# Side-chain swaps in a nanobody against DndE

The target is DNA sulfur modification protein DndE: MSIETVRISEKAKRQLIAVKQRTGIEHWNVLCRWAFCLSLADDTLPSEATIPLDSNVEMTWRTFGGEHHEMYLALLKHRTYVEKKGTTQDSLGTQFKLHLHRGIGMLATSKDLIE

The starting nanobody, numbered sequentially: EVQLVESGGGVVQPGGSLRLSCAASGFTLSKNIMYWYRQAAGIERELIASIFSSGRTYYVDSVKGRFTISRDNSENTMYLQMNSLRAEDTGLYYCAKPNPRVVRPGGQYHFDALVWGQGTLVTVSS

Folding the sequences together gives this model.
Amino acid sequence: MSIETVRISEKAKRQLIAVKQRTGIEHWNVLCRWAFCLSLADDTLPSEATIPLDSNVEMTWRTFGGEHHEMYLALLKHRTYVEKKGTTQDSLGTQFKLHLHRGIGMLATSKDLIE
Amino acid sequence: EVQLVESGGGVVQPGGSLRLSCAASGFTLSKNIMYWYRQAAGIERELIASIFSSGRTYYVDSVKGRFTISRDNSENTMYLQMNSLRAEDTGLYYCAKPNPRVVRPGGQYHFDALVWGQGTLVTVSS
Repeated sequence: MSIETVRISEKAKRQLIAVKQRTGIEHWNVLCRWAFCLSLADDTLPSEATIPLDSNVEMTWRTFGGEHHEMYLALLKHRTYVEKKGTTQDSLGTQFKLHLHRGIGMLATSKDLIE
Repeated sequence: EVQLVESGGGVVQPGGSLRLSCAASGFTLSKNIMYWYRQAAGIERELIASIFSSGRTYYVDSVKGRFTISRDNSENTMYLQMNSLRAEDTGLYYCAKPNPRVVRPGGQYHFDALVWGQGTLVTVSS
């Protein structure tokens, strides 16, 4: 089971542009990895929300995860299983979208996550 | 500074037991999701168990029923009790947590998904 593509909403894109300006981080995949892991650090469930994937920011899973793309997939599968959402292709895609967008929101409102 | 230090590894016969420790500093362990990973020679690290801040635990099938996570909040330490050890359990064991921060080693912004300890070696052999 795997995820083929990663896309974000136009709102999430605007949020990440602000994060880029604050931090100097230029690459979408790095920002998205950070956002995803920030959401995973919160042990609450992300809200069930309709998230339009309407921006031009799109990448493959391998671009998203880079050298460690299998590790990110394993973290997603683990979290989806623990949250009792199942591990089907549809369930993984839905949970990844929710965690990614929650994490982007958390980055946008966080003051200082850079050491 | 966030740090994780594993200990308690050693050499044990098949069927034996070990208890690993993961001492945490720089954060409250019991308020975080924590992971145990292991790595056999020549293989990528494998997530084997986790504990959520609520105390809810998850284990992969290969260790379920044999391994148990626990925590001691007064010591800010997580444990992995490993019973009925098998040769295939041999490897380097790591604790880890999600990394909410970006670091700048060498003048470049860098993101690691997890904070890791250095690992502790478990060898199951006769």

All structures and outcomes here are computed predictions, untested by experiment.

## Design 1: Ser53→Arg, Pro98→Arg, Pro100→Gly

What do two arginines and a glycine do in the binder's CDR2 and CDR3 loops?

Result: A far poorer predicted binder, with no reliable placement on DndE. In the parent, here the starting nanobody, Ser53 hydrogen-bonds to target Asp43 and Pro98 rests against target Ala41. Removing both prolines may loosen CDR3, but no swap can be singled out.

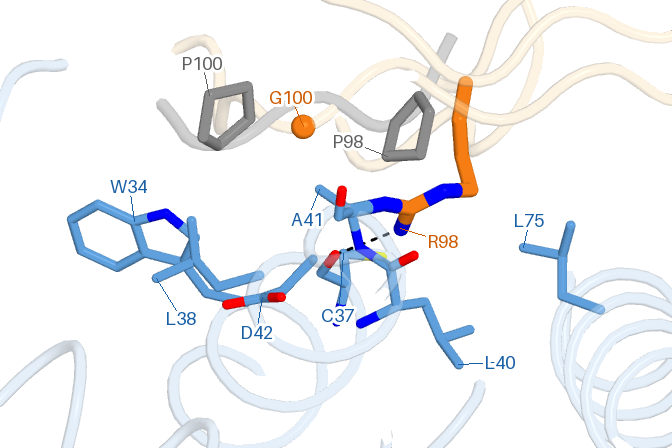
Pro98→Arg and Pro100→Gly near target Trp34 and Ala41, with old side chains gray, new ones orange and target residues blue. Only one of the repeated predictions is pictured each time, with dashes for its possible hydrogen bonds; the description keeps to bonds found in a majority of the models.

## Design 2: Tyr35→Ser, Ser50→Ala, Phe52→Pro

How do smaller side chains fare in CDR1 and CDR2?

Result: They underperform badly in silico, leaving the complex uncertain. The swaps remove aromatic rings that cover target Leu75, Arg79 and Val82, plus a hydroxyl bonded to target His78. Any of these losses could matter.

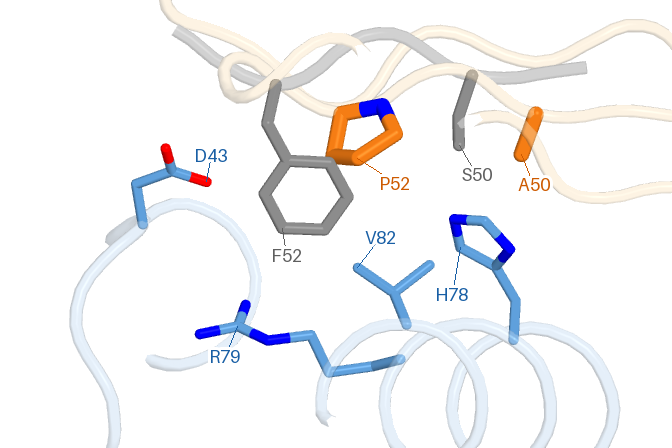
Phe52→Pro and Ser50→Ala beside target His78, Arg79 and Val82.

## Design 3: Ile33→Trp, Ser53→Tyr, Pro100→Phe

What about an aromatic ring in each binding loop?

Result: Binding is much less likely, by the model, and no convincing arrangement emerges. The parent's Ile33 and Ser53 meet target Asp43, while Pro100's backbone bonds to target Trp34. Large rings may crowd these sites.

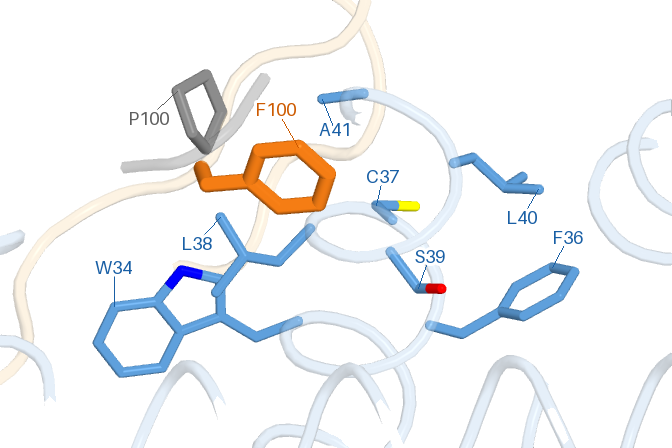
Pro100→Phe overlaid on the parent's pose, near target Trp34 and Leu38.

## Design 4: Tyr35→Arg, Ser50→Met, Phe52→Ala

Do arginine, methionine and alanine suit these CDR1 and CDR2 positions?

Result: The trio is predicted to diminish binding sharply. There is no dependable structure to inspect, but as in design 2, the parent's aromatic packing and its hydrogen bond from Ser50 to target His78 are taken away together.

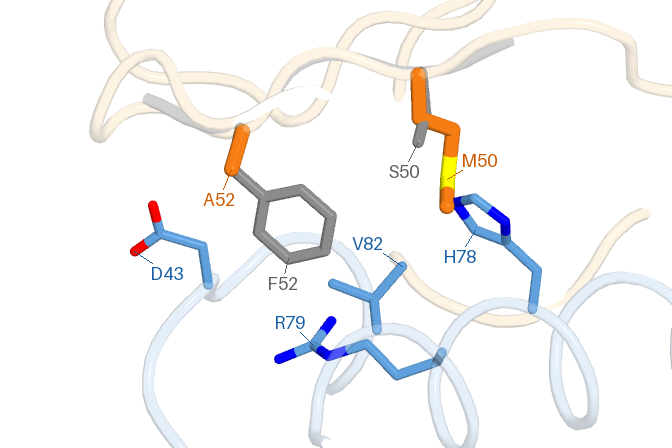
Phe52→Ala and Ser50→Met overlaid on the parent's pose, near target His78 and Val82.

## Design 5: Arg56→Ile, Pro98→Tyr, Tyr109→Leu

What if CDR2 takes an isoleucine while CDR3 adds one tyrosine and drops another?

Result: This is a poorer predicted binder. Tyr98 keeps proline's contact with target Ala41 and adds Cys37 and Leu40. However, Leu109 touches only target Ile25, where tyrosine also reached Ile114 and bonded to Thr23's backbone. Ile56 loses a glancing contact with target Val82, and the binder's hold on target Asp43 loosens. The losses apparently outweigh the gains.

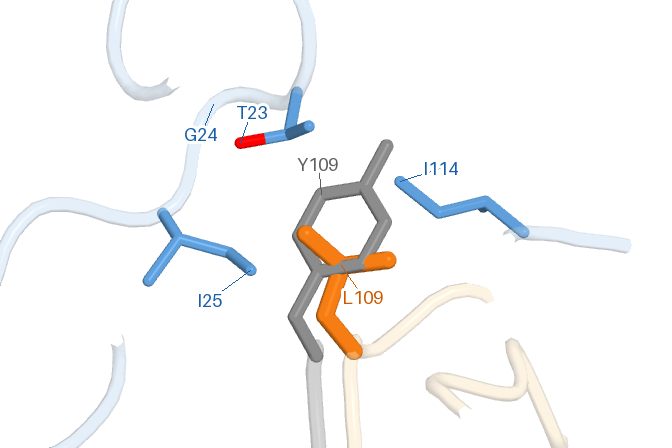
Tyr109→Leu beside target Thr23, Ile25 and Ile114.

## Design 6: Phe52→Leu, Arg104→Ser, Tyr109→Gly

How does the binder respond to trimming in CDR2 and CDR3?

Result: It underperforms heavily in silico and cannot be placed with confidence. The parent's Arg104 only grazes target Glu115, so the missing rings at 52 and 109 are likelier causes, though neither is isolated.

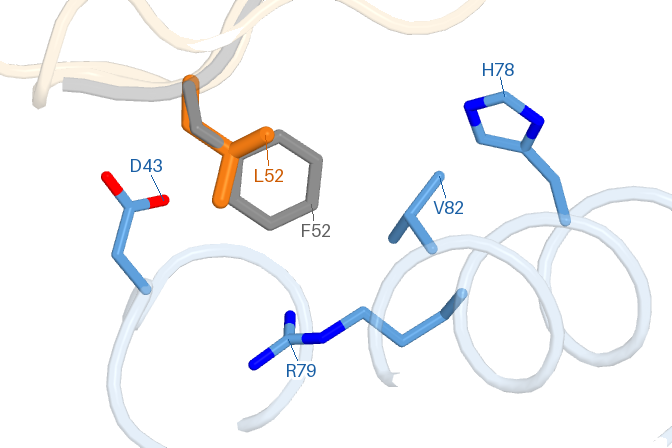
Phe52→Leu near target Asp43, Arg79 and Val82.

## Design 7: Tyr35→Leu, Arg101→Ser, Tyr109→Glu

What comes of a leucine in CDR1 and a more negative CDR3?

Result: By the model, this design is far less likely to bind, and its position is unresolved. Serine cannot reproduce Arg101's salt bridge to target Glu115, and glutamate seems a poor partner for the target's oily Ile25 and Ile114.

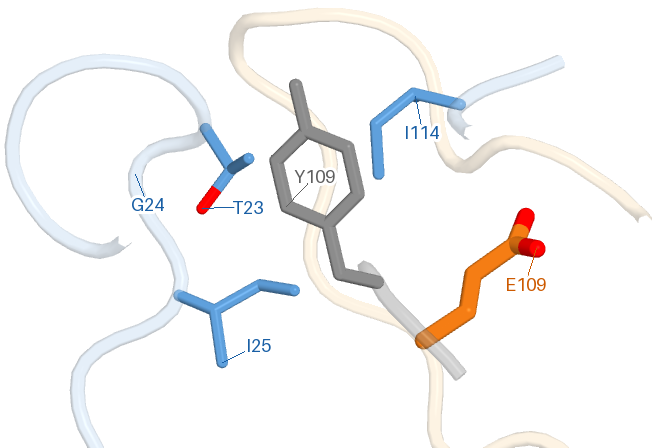
Tyr109→Glu overlaid on the parent's pose, near target Ile25 and Ile114.

## Design 8: Ser54→Asp, Pro100→Ile, Asp112→Ser

What if CDR2 takes an aspartate while CDR3 sheds one and adds isoleucine?

Result: A better predicted binder, which becomes the parent. Ile100 keeps the backbone hydrogen bond to target Trp34 and adds hydrophobic contact with Leu38. Binder Asp54 merely brushes target Asp43, and position 112 still has no lasting contact. Elsewhere, Tyr109 shifts its hydrogen bonding from target Thr23 to Gly24 and Ile25, and Val102 loses a backbone bond to target Leu113. Ile100 plausibly contributes, but the swaps share the credit.

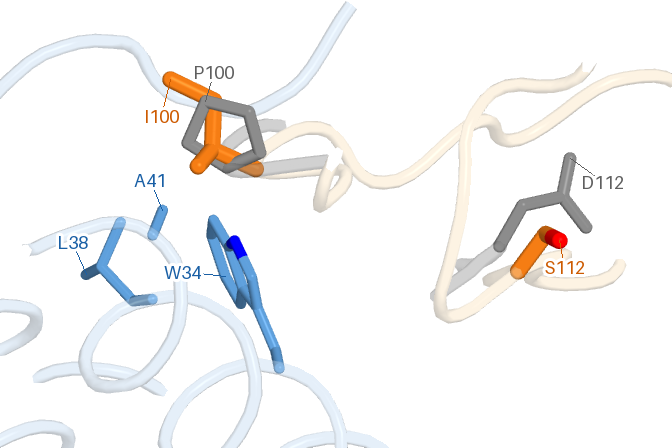
Pro100→Ile and Asp112→Ser with target Trp34, Leu38 and Ala41.

## Design 9: Ser53→Arg

How does this CDR2 arginine behave alone?

Result: It is predicted to diminish binding. Arg53 trades serine's side-chain hydrogen bond to target Asp43 for salt bridges with Asp42 and Asp43, which looks attractive. Yet binder Asp54 now lies close to target Asp43. That repulsion, or the cost of immobilizing a long side chain, may outweigh the gain.

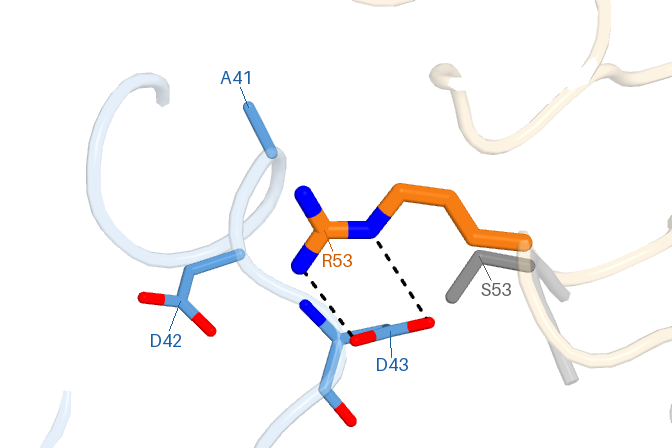
Ser53→Arg beside target Asp42 and Asp43.

## Design 10: Ala113→Pro

What does a proline do late in CDR3?

Result: The design outperforms the parent in silico and replaces it. Alanine touched only target Tyr72, whereas proline's ring also meets His68 and Met71, and may stiffen the loop. Binder Arg101 gains a hydrogen bond to the backbone of target Asp112, and Tyr109's bonding returns to target Thr23.

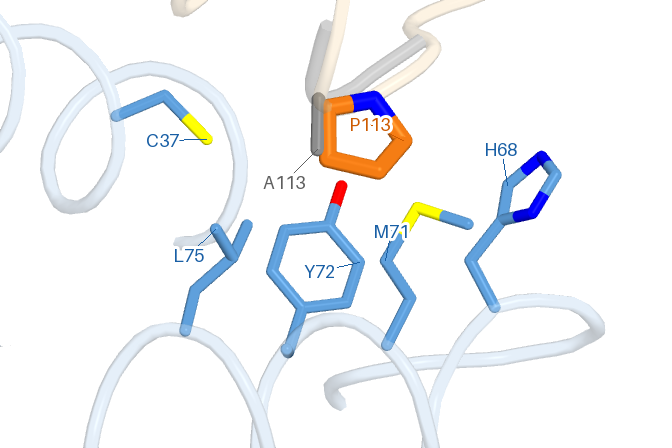
Ala113→Pro near target His68, Met71 and Tyr72.

## Design 11: Ser50→Thr

Does one extra methyl group in CDR2 matter?

Result: Yes, it makes a far poorer predicted binder, without a trustworthy bound structure. Ser50 nestles against target His78 and hydrogen-bonds to it. Threonine retains a hydroxyl, so its branch may crowd the site or misalign that bond.

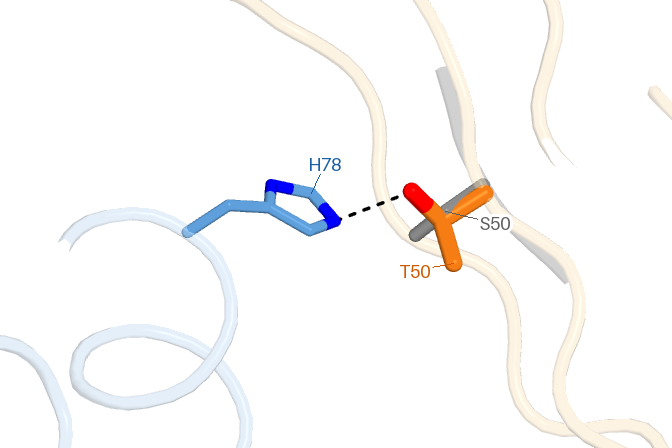
Ser50→Thr beside target His78.

## Design 12: Phe52→Met, Asn99→Leu, Tyr109→Trp

How do these hydrophobic replacements fare in CDR2 and CDR3?

Result: Together they are predicted to diminish binding greatly. Met52 loses phenylalanine's contact with target Arg79. Trp109 lies against target Thr23, Ile25 and Ile114 but lacks tyrosine's hydrogen bond, and Leu99 makes no stable contact. Any of the three may contribute.

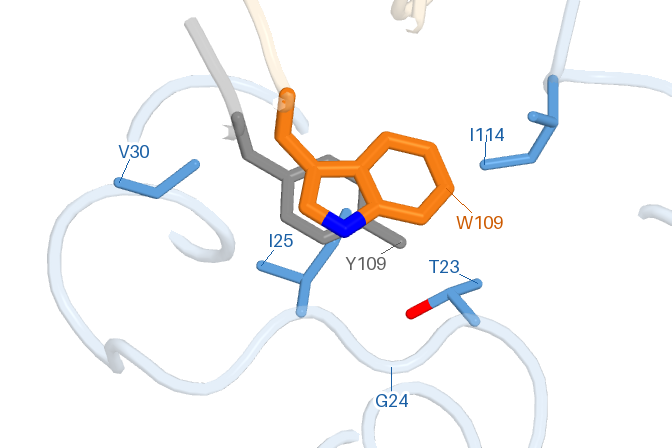
Tyr109→Trp near target Thr23, Ile25 and Ile114.

## Design 13: Val102→Met

What happens with a longer, flexible side chain within CDR3?

Result: The swap is predicted to boost binding and is carried forward. The parent's valine touches target Ile25 and Trp34. Methionine also reaches Val30 and Ile114, while its backbone pairs with that of target Leu113 and Glu115. It probably fills this hydrophobic patch more completely.

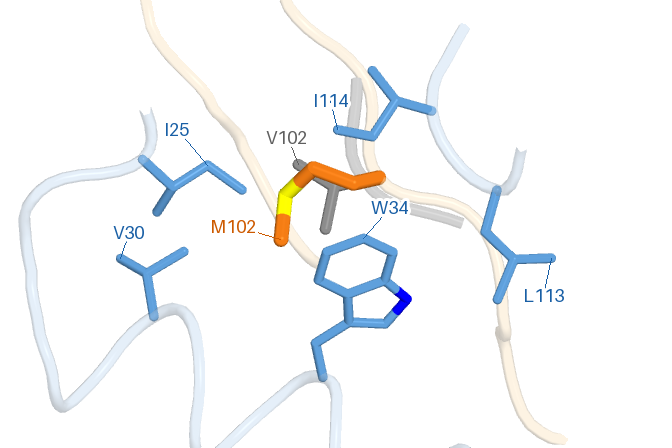
Val102→Met among target Ile25, Val30, Trp34 and Ile114.

## Design 14: Asn99→Leu

What does this CDR3 leucine do on its own?

Result: The model makes binding much less likely. Both residues only skim target Cys37, so direct contacts do not explain it. Elsewhere, Ile100 loses its bond to target Trp34 and Arg56 its bond to target Asp43, suggesting that asparagine supports the loop's shape.

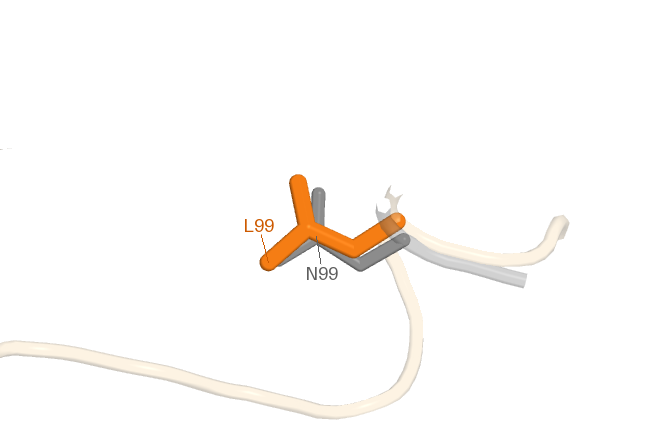
Asn99→Leu, with no target residue near enough to draw.

## Design 15: Ile100→Val

Does shortening this CDR3 side chain change anything?

Result: Predicted binding is about the same, and the parent stays. Valine preserves both the backbone bond to target Trp34 and the contact with Leu38, so isoleucine's extra carbon appears dispensable.

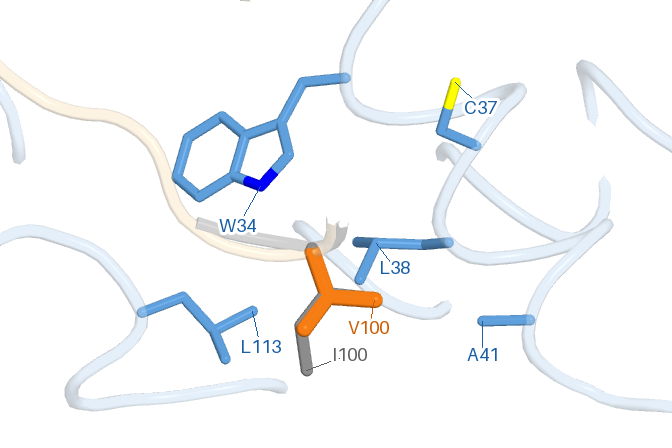
Ile100→Val near target Trp34 and Leu38.

## Design 16: Arg101→Tyr

What if a ring replaces a positive charge in CDR3?

Result: The design roughly matches the parent in silico, and Arg101 is kept. Tyrosine gives up the salt bridge to target Glu115 and the bond to target Asp112, but rests against Leu113 and Glu115, which may compensate.

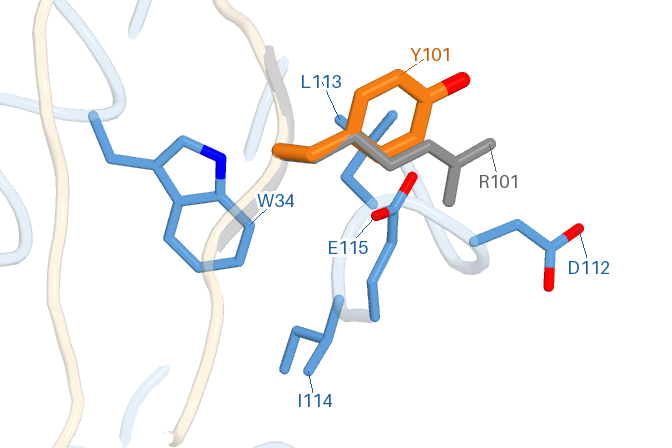
Arg101→Tyr beside target Asp112, Leu113 and Glu115.

## The final sequence

Design 13 is the best overall, a far better predicted binder than the start. It carries Ser54→Asp, Pro100→Ile, Val102→Met, Asp112→Ser and Ala113→Pro.

Its sequence: EVQLVESGGGVVQPGGSLRLSCAASGFTLSKNIMYWYRQAAGIERELIASIFSDGRTYYVDSVKGRFTISRDNSENTMYLQMNSLRAEDTGLYYCAKPNIRMVRPGGQYHFSPLVWGQGTLVTVSS

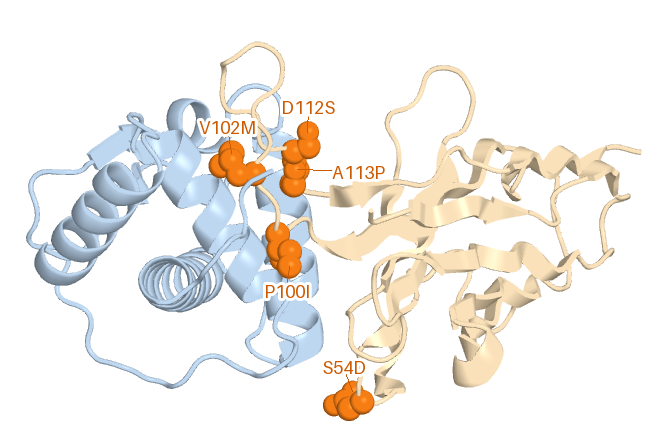
The final complex, with DndE pale blue, the nanobody pale orange and side chains that differ from the start as orange spheres.

## What DndE wants from a binder

The predictions favor hydrophobic packing from CDR3: methionine at 102 against target Ile25, Val30, Trp34 and Ile114, proline at 113 against target Met71 and Tyr72, and isoleucine or valine at 100 beside target Leu38. Binder Phe111, never varied, also covers target Trp34, while position 101 accepts arginine or tyrosine.

They also favor small polar residues on the binder: Ser50 at target His78, Ser53 at target Asp43, and Asn99 despite its scant contact. Keeping binder Tyr35, Phe52 and Tyr109 looks prudent, although these were changed only in combinations.

The clearest swaps to avoid, by the model, are threonine at 50, leucine at 99 and arginine at 53, where even new salt bridges accompany poorer predicted binding.